# Where a Nanobody Meets a DUF2281 Domain

## The two chains and the site

Target, a DUF2281 domain-containing protein from Chloroflexota: MAVAQPSVMFYEILDFLASLPTPEQIIAFKPSETLDQRLYYLLDQNQHDALTDEERSELDEFLRMNHFMNMLKIRMREKLAAS

Binder, a nanobody, as it stands at the start: EVQLVESGGGLVQAGDSLRLSCTASGRTFGILSMAWFRQAPGKEREFVSVISRVDGSTDYADSVRGRFSISADSAKNTVYLQMNSLKPEDTAVYYCAVSNDFLLNVVRSPLAIDHWGQGTQVTVSS

The predicted pose of the binder on its target:
């Protein structure tokens, strides 16, 4: 029943979507380079079975957020193709 | 910007093997899977194989399962496609592709691909 603290990536996506982006802007969305470096570190730790419980939770959230944005991009590509 | 460089295509005879490689460079932010697609003359681009950078899992199109093998060198942002027992119907331009999604069933769709390579021709003569 505990609610996890939202990550920096969650707020970055939230702020982006609140700006009412166009389909083209959604397709072009990229999280910050700082988040890229953090994700790379977490993936490397995962491959070596070296994640702490906190880092596992952080990686899982990155993966969910990436998946969410990717599904949104797919919907935007479909929308633009139907136009 | 991400750049994808494919190599290893060529002309071979049925039954032969080829190994394709693709190296990603530039801003590789969020690349969580690397894949191969192919396009035969007069056909739409179709999925061949994918590998996850998260857990190393793989998937294959039914037409190539058991004959093709995908692998990656994560330290070099490089993906390989080992193609064995080649058939004339494997003739196509093969494209390297990358996605920011790790779910392999999603990445089978071209709509899930963030960047495409220029392609390398594979021709299998009978």
């Amino acid at each position: 029943m505990a609610v996890a603290q939202p990550s920096v990536m969650f707020y970055e996506i939230l702020d982006f979507l609140a700006s009412l982006p166009t389909p083209e802007q959604i397709i072009a969305f990229k999280p910050s380079e700082t988040l890229d470096q953090r994700l790379y570190y977490l993936l490397d730790q995962n491959q070596h079975d070296a994640l702490t419980d906190e880092e596992r939770s952080e990686l899982d959230e990155f993966l969910r957020m990436n998946h969410f944005m990717n599904m949104l991009k797919i919907r935007m590509r479909e929308k633009l193709a139907a136009s | 910007e991400v750049q994808l460089v494919e190599s290893g295509g060529g002309l071979v005879q049925a039954g032969d093997s080829l190994r394709l490689s693709c190296t990603a460079s530039g801003r590789t932010f969020g690349i969580l899977s690397m894949a191969w697609f192919r396009q035969a003359p007069g056909k739409e681009r179709e999925f061949v194989s994918v590998i996850s950078r998260v857990d190393g899992s793989t998937d294959y199109a039914d037409s190539v399962r058991g004959r093709f093998s995908i692998s990656a060198d994560s330290a070099k942002n490089t993906v390989y496609l080992q193609m064995n027992s080649l058939k004339p119907e494997d003739t196509a331009v093969y494209y390297c592709a990358v996605s920011n999604d790790f779910l392999l069933n999603v990445v089978r769709s071209p709509l899930a691909i963030d960047h495409w390579g220029q392609g390398t021709q594979v021709t299998v003569s009978s």

Residues are numbered sequentially along each chain, so antibody numbering schemes do not apply. Every structure and every verdict here is a prediction model's reading of the interface; nothing has been measured at the bench.

Where does the binder sit? Mostly on helical residues of the target. In CDR1, Phe29 rests on the target's Pro31 and Asp36, and Leu32 on its Asn66. In CDR2, Val54 covers Leu43 and Leu63. CDR3 does the most: Asp101 hydrogen-bonds to His67 and Asn70, Phe102 meets Leu63, Leu103 meets His67, Leu111 lies on Ile74 and Glu78, and Asp114 forms a salt bridge with Arg77.

In each round, one or two mutations are made in the parent, the best design so far. A variant predicted to be better becomes the new parent; otherwise the parent stays.

## CDR3's middle and CDR1's core

Is the Leu103→Arg variant going to bind the target worse? In the parent, Leu103 of CDR3 lies against the target's His67.

Prediction: yes, worse. The parent stays. The model no longer settles on a confident placement for Arg103, so no new contact can be relied on. A likely reason is that a large, charged side chain replaces a nonpolar one where no partner for the charge is evident.

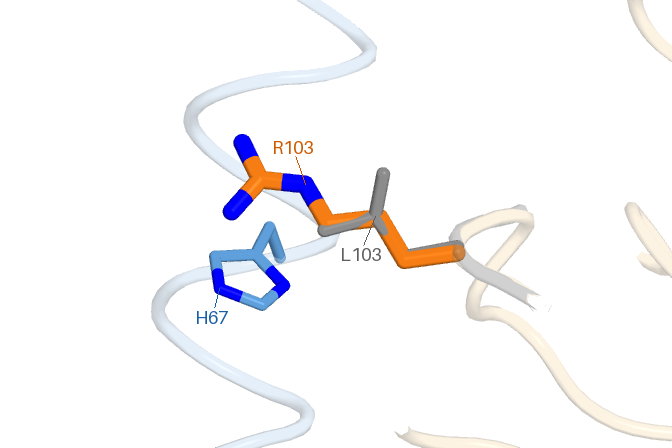
Close-up of Leu103→Arg, with the old side chain in gray, the new one in orange and the target's His67 in blue. The close-ups each come from a single predicted structure, whose polar contacts are dashed; some don't hold up in repeat predictions, and the text doesn't count them.

Does Phe29→Ser/Leu103→Phe reduce the binder's affinity for the target? Phe29, in CDR1, touches the target's Pro31 and Asp36; Leu103 again faces His67.

Prediction: no, affinity seems steady, and the parent is kept. Ser29 touches Asp36 and Tyr40 instead, while Phe103 keeps the contact with His67. Both positions still meet the target, which may be why little changes, though a gain from one mutation could be hiding a loss from the other.

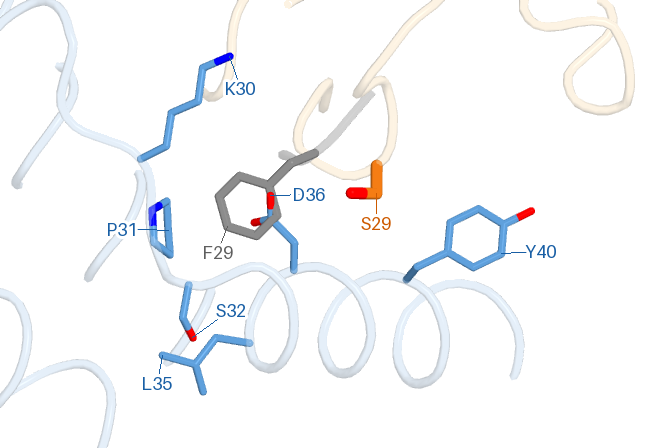
Close-up of Phe29→Ser, with the target's Lys30, Pro31, Ser32, Leu35, Asp36 and Tyr40.

Any binding benefit from Leu32→Phe? Leu32 sits in CDR1 and rests on the target's Asn66.

Prediction: none. It's a liability, and the parent stays. Phe32 has no dependable position in the model. Phenylalanine is as nonpolar as leucine, so lost greasiness is a poor explanation; its larger size may be the trouble.

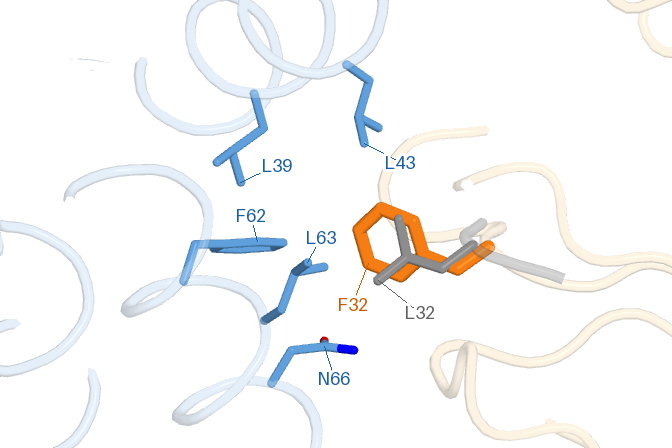
Close-up of Leu32→Phe, with the target's Leu39, Leu43, Phe62, Leu63 and Asn66.

Does the Phe102→Glu variant outperform the parent at binding? Phe102, in CDR3, lies against the target's Leu63.

Prediction: no, they perform alike, so the parent remains. Glu102 still reaches Leu63. Elsewhere, the backbone of the binder's Asn100 gains a hydrogen bond to the target's Asn70, but Leu32 loses its contact with Asn66, and the binder's Arg27 comes near Lys30, a like charge. The aromatic ring at 102 is probably not essential, since an acidic chain stands in for it at no clear cost.

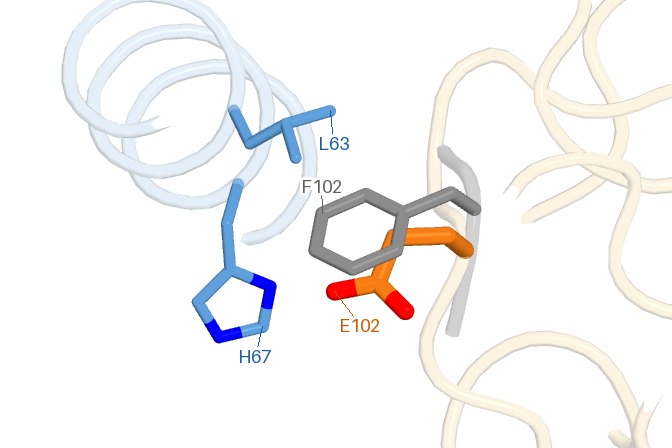
Close-up of Phe102→Glu, with the target's Leu63 and His67.

Could I trouble you to assess whether Asn100→Leu/Val106→Asn turns this binder into a better or a worse one? Both residues are in CDR3 and both make only light contact: Asn100 with the target's Asn66 and Lys73, Val106 with His67, Asn70 and Ile74.

Prediction: neither; it stays comparable, and the parent is unchanged. Leu100 now lies more firmly on Lys73, while Asn106 grazes only His67. Nearby, Phe29 gains contact with the target's Leu35, and the backbone of Gly30 hydrogen-bonds to Asn66. Gains and losses may simply offset each other, but the pair cannot tell us what either mutation does alone.

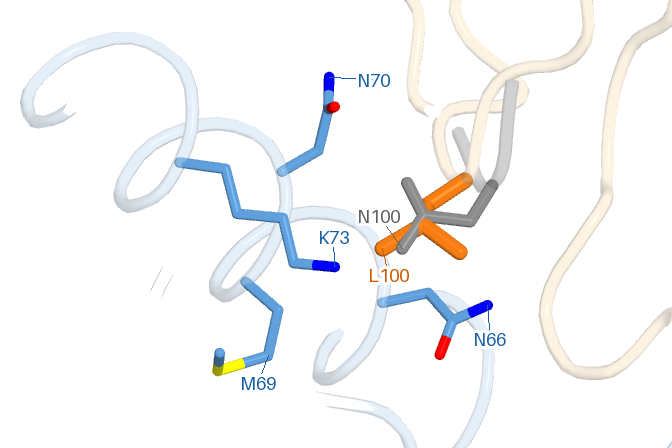
Close-up of Asn100→Leu, with the target's Asn66, Met69, Asn70 and Lys73.

## The Leu63 patch and its borders

Does Phe102→Pro make this binder a weaker binder of the target? This is the same Phe102, on the same Leu63.

Prediction: no, a stronger one, and by a large margin. The variant becomes the parent, so Pro102 is carried forward. Pro102 keeps Leu63 and adds His67. Proline is smaller than phenylalanine and, unlike glutamate, uncharged, which may suit this nonpolar spot. Still, one added contact hardly accounts for so large a gain.

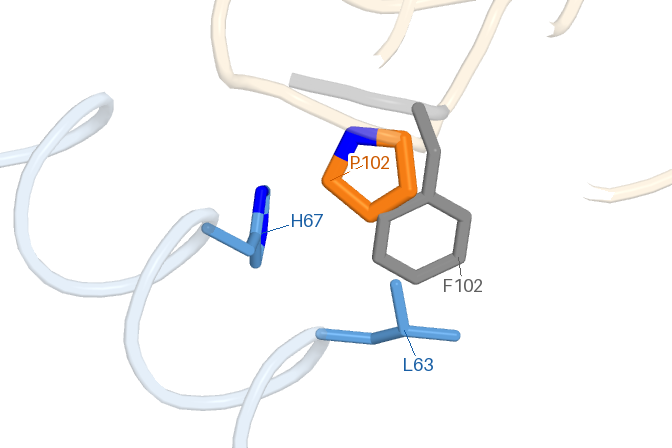
Close-up of Phe102→Pro, with the target's Leu63 and His67.

Is the Arg53→Trp/Leu103→Phe variant going to bind the target worse? Arg53, in CDR2, lightly touches the target's Tyr40 and Leu43; Leu103 lies on His67.

Prediction: yes, worse. The parent stays. Trp53 loses both of its old neighbors and only grazes Gln47, while Phe103 still covers His67. The contacts point toward position 53 as the weak spot, but with two mutations made together that is only a suspicion.

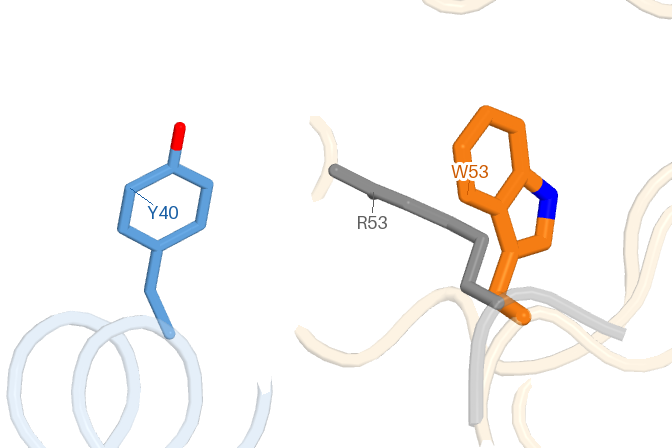
Close-up of Arg53→Trp, with the target's Tyr40.

Does Phe29→Gly/Ser99→Pro reduce the binder's affinity for the target? In the current parent, Phe29 spreads over the target's Asp36, Gln37 and Tyr40. Ser99, at the start of CDR3, lightly touches Asn70.

Prediction: yes, affinity seems to decrease, and the parent is kept. At Gly29 only a backbone hydrogen bond to Asp36 remains; Pro99 still grazes Asn70. The backbones of Gly30 and Asn100 gain hydrogen bonds to Asp36 and Asn70, yet Pro102 loses His67 and Leu111 loses Ile74. Glycine has no side chain with which to cover the target, a plausible part of the cost, though Pro99 may share the blame.

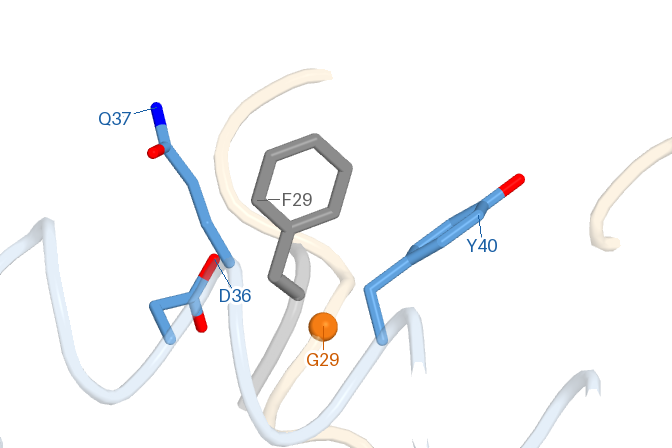
Close-up of Phe29→Gly, with the target's Asp36, Gln37 and Tyr40.

Any binding benefit from Ser99→Gly/Ile113→Leu? Ser99 brushes the target's Asn70, and the backbone of Ile113, near the end of CDR3, hydrogen-bonds to Arg77.

Prediction: none. It's a liability, so the parent stands. Gly99 has no steady contact with the target, and Leu113 grazes Arg77 without the hydrogen bond. Losing that bond may well matter, but the two mutations are not separated.

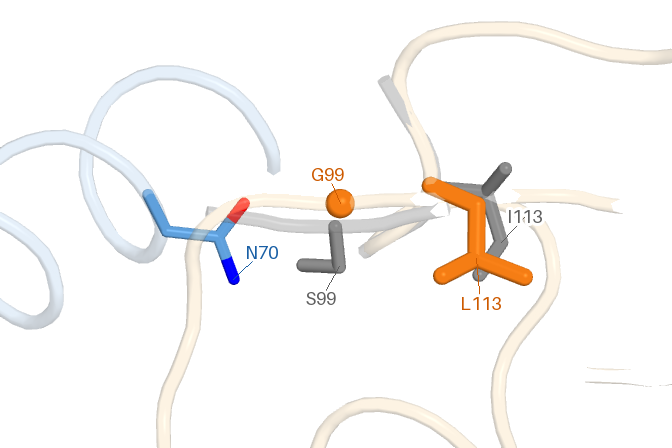
Close-up of Ser99→Gly/Ile113→Leu, with the target's Asn70.

## The Arg77 end, and CDR1 again

Does the Leu111→Asp variant outperform the parent at binding? Leu111, late in CDR3, covers the target's Ile74, Arg77 and Glu78, and its backbone hydrogen-bonds to Arg77.

Prediction: no, it underperforms, and badly. The parent stays. Asp111 gets no trustworthy placement. The likely reason is that a negative charge replaces a nonpolar chain beside greasy Ile74 and acidic Glu78, and nearby Arg77 does not appear to make up for it.

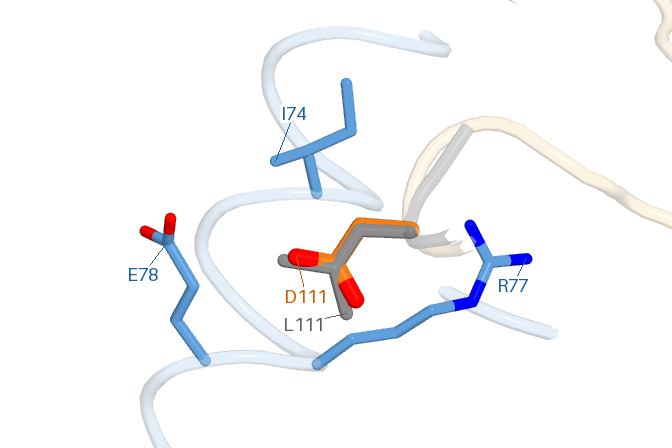
Close-up of Leu111→Asp, the variant laid onto the earlier design's pose, with the target's Ile74, Arg77 and Glu78.

Could I trouble you to assess whether Leu32→Met/Ser99→Tyr makes a better or a worse binder? Leu32 now touches the target's Leu39 and Asn66; Ser99 keeps its light touch on Asn70.

Prediction: a much worse binder, so the parent is retained. Neither Met32 nor Tyr99 is placed with confidence. Tyrosine is far bulkier than serine, so crowding at 99 is possible, but the methionine could equally be responsible.

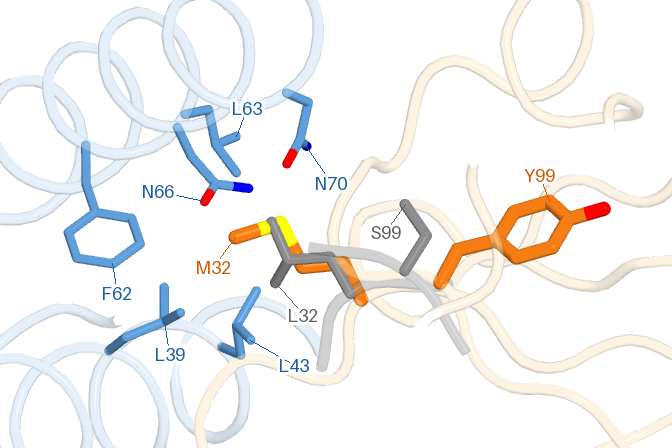
Close-up of Leu32→Met/Ser99→Tyr, with the target's Leu39, Leu43, Phe62, Leu63, Asn66 and Asn70.

Does Phe29→Lys/Asn100→His make this binder a weaker binder of the target? Phe29 lies over the target's Asp36, Gln37 and Tyr40, and Asn100 lightly touches Asn66 and Lys73.

Prediction: no, a stronger one. This variant is the new parent, with Lys29 and His100 joining Pro102. Lys29 covers the same three target residues as before, and His100 grazes Asn66 alone. A positive lysine beside negative Asp36 may help, but the pair shares the credit.

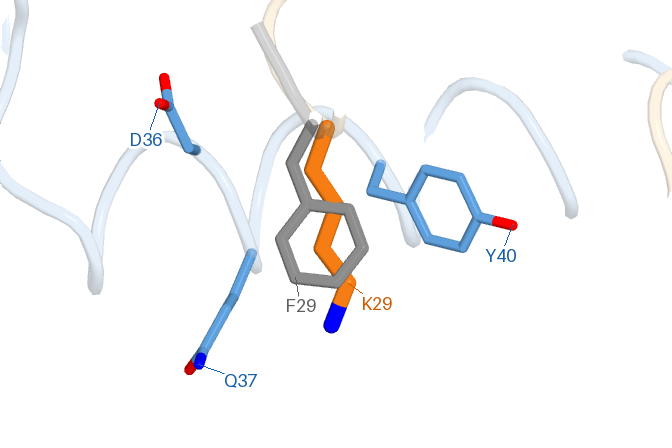
Close-up of Phe29→Lys, with the target's Asp36, Gln37 and Tyr40.

Is the Arg53→Ser variant going to bind the target worse? Arg53 still makes its light contacts with the target's Tyr40 and Leu43, and this time it changes alone.

Prediction: yes, worse. The parent keeps its arginine. Ser53 grazes Leu43 and no longer reaches Tyr40, a contact that Trp53 also lacked. Both replacements also remove a positive charge, so either loss may contribute.

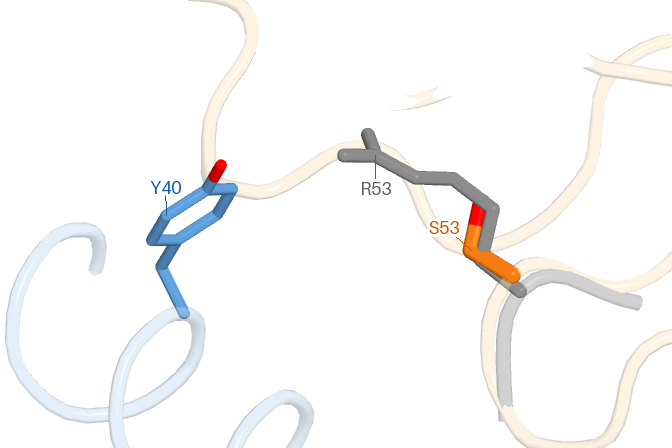
Close-up of Arg53→Ser, with the target's Tyr40.

## CDR3 from one base to the other

Does Asp101→Glu reduce the binder's affinity for the target? Asp101, in CDR3, hydrogen-bonds to the target's His67 and Asn70 and lies against both.

Prediction: no, affinity seems to increase. Glu101 is carried forward in a new parent. It still lies on both residues but hydrogen-bonds only to His67. Around it, Pro102 gains Asn66, the backbone of Ala112 gains a hydrogen bond to Asn70, and the binder's Arg27 is no longer crowded against the like charge of Lys30. Glutamate keeps the negative charge on a longer chain, which perhaps lets its neighbors settle better.

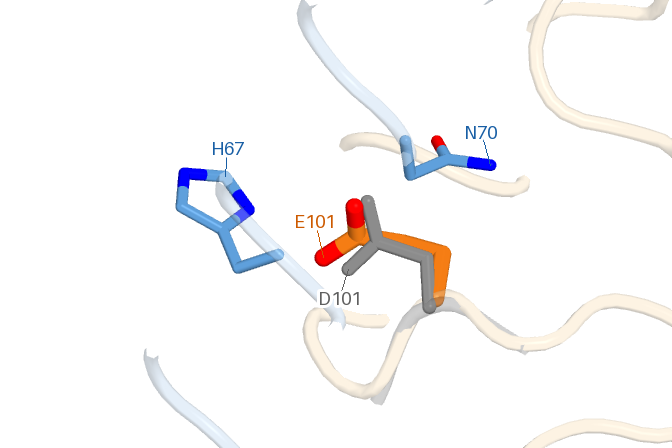
Close-up of Asp101→Glu, with the target's His67 and Asn70.

Any binding benefit from Ser99→Asn/His100→Ser? Ser99 lightly touches the target's Asn70, and His100 its Asn66.

Prediction: none. It's a serious liability, and the parent stays. Neither new residue holds a steady contact. The damage reaches CDR1 too: Arg27 loses its hydrogen bond to the backbone of Pro31 and its contact with Glu33, and Lys29 lets go of Asp36. Why two lightly touching positions should cost so much, the contacts do not explain.

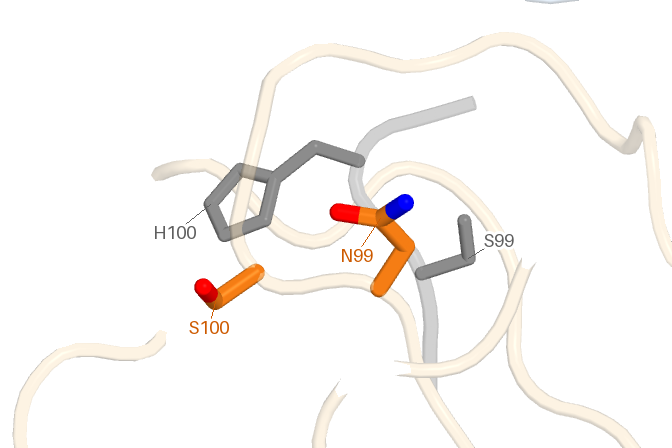
Close-up of Ser99→Asn/His100→Ser, the old binder laid onto the new pose, with no target residue close enough to be drawn.

Does the Asp114→Ala variant outperform the parent at binding? Asp114, near the end of CDR3, forms salt bridges with the target's Lys73 and Arg77.

Prediction: no, it underperforms by a wide margin, and the parent stands. Ala114 has no confident placement. Alanine carries no charge, so it cannot form those salt bridges, and their loss is the probable cause.

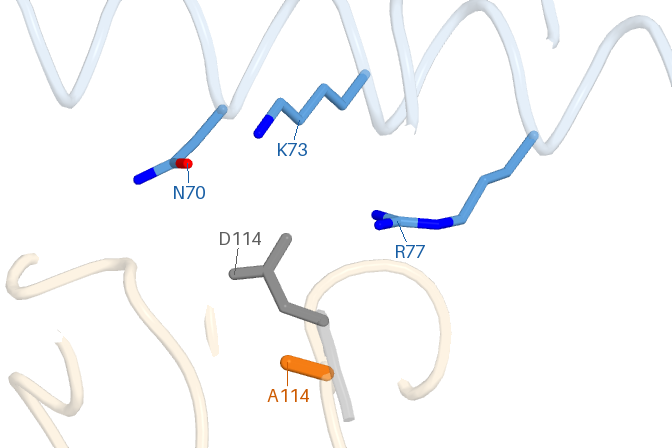
Close-up of Asp114→Ala, with the target's Asn70, Lys73 and Arg77.

The parent left standing is the overall best, predicted to bind far better than the starting design. It carries Phe29→Lys, Asn100→His, Asp101→Glu and Phe102→Pro: EVQLVESGGGLVQAGDSLRLSCTASGRTKGILSMAWFRQAPGKEREFVSVISRVDGSTDYADSVRGRFSISADSAKNTVYLQMNSLKPEDTAVYYCAVSHEPLLNVVRSPLAIDHWGQGTQVTVSS

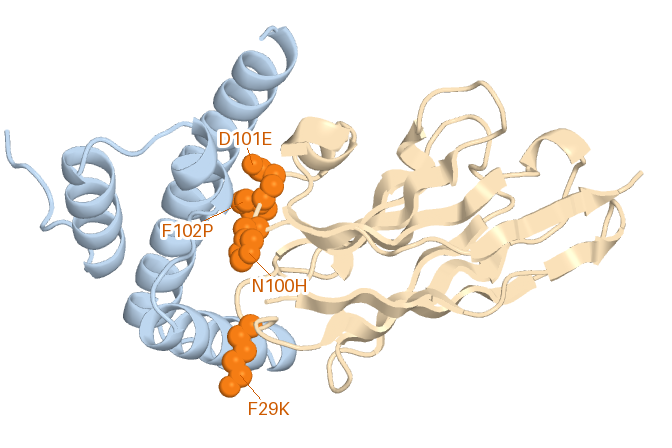
The whole final complex, target in pale blue and binder in pale orange, with the side chains that differ from the start shown as orange spheres.

## What this target wants from a binder

What, then, do the predictions favor? First, an acid facing the target's basic pair, Lys73 and Arg77. Asp114 fills that role, and removing its charge is predicted to be very costly. Next to it, Leu111 should stay nonpolar over Ile74; an acid there fares badly.

In the middle of CDR3, the predictions favor an acid at 101 against His67 and Asn70, with glutamate ahead of aspartate. At 102 they favor compact, uncharged proline by Leu63 and His67, while phenylalanine and glutamate come out level behind it. At 103, leucine suits His67 and arginine does not; phenylalanine keeps the contact, but was tried only alongside other mutations.

In CDR1, leucine is the safe choice at 32, among Leu39, Leu43, Leu63 and Asn66. Phenylalanine is predicted to be worse, and methionine failed only in company. At 29, a lysine near Asp36 looks promising, though its gain arrived together with His100. In CDR2, Arg53 earns its place despite light contacts: serine alone is predicted to weaken binding, and tryptophan did no better in a pair.

What should be avoided? Charge where the target offers a nonpolar surface or no partner, extra bulk at 32, and casual changes at 99. Proline, glycine, tyrosine and asparagine at 99 all appeared in weaker variants, but always beside a second mutation, so serine there is a cautious preference and not an established rule.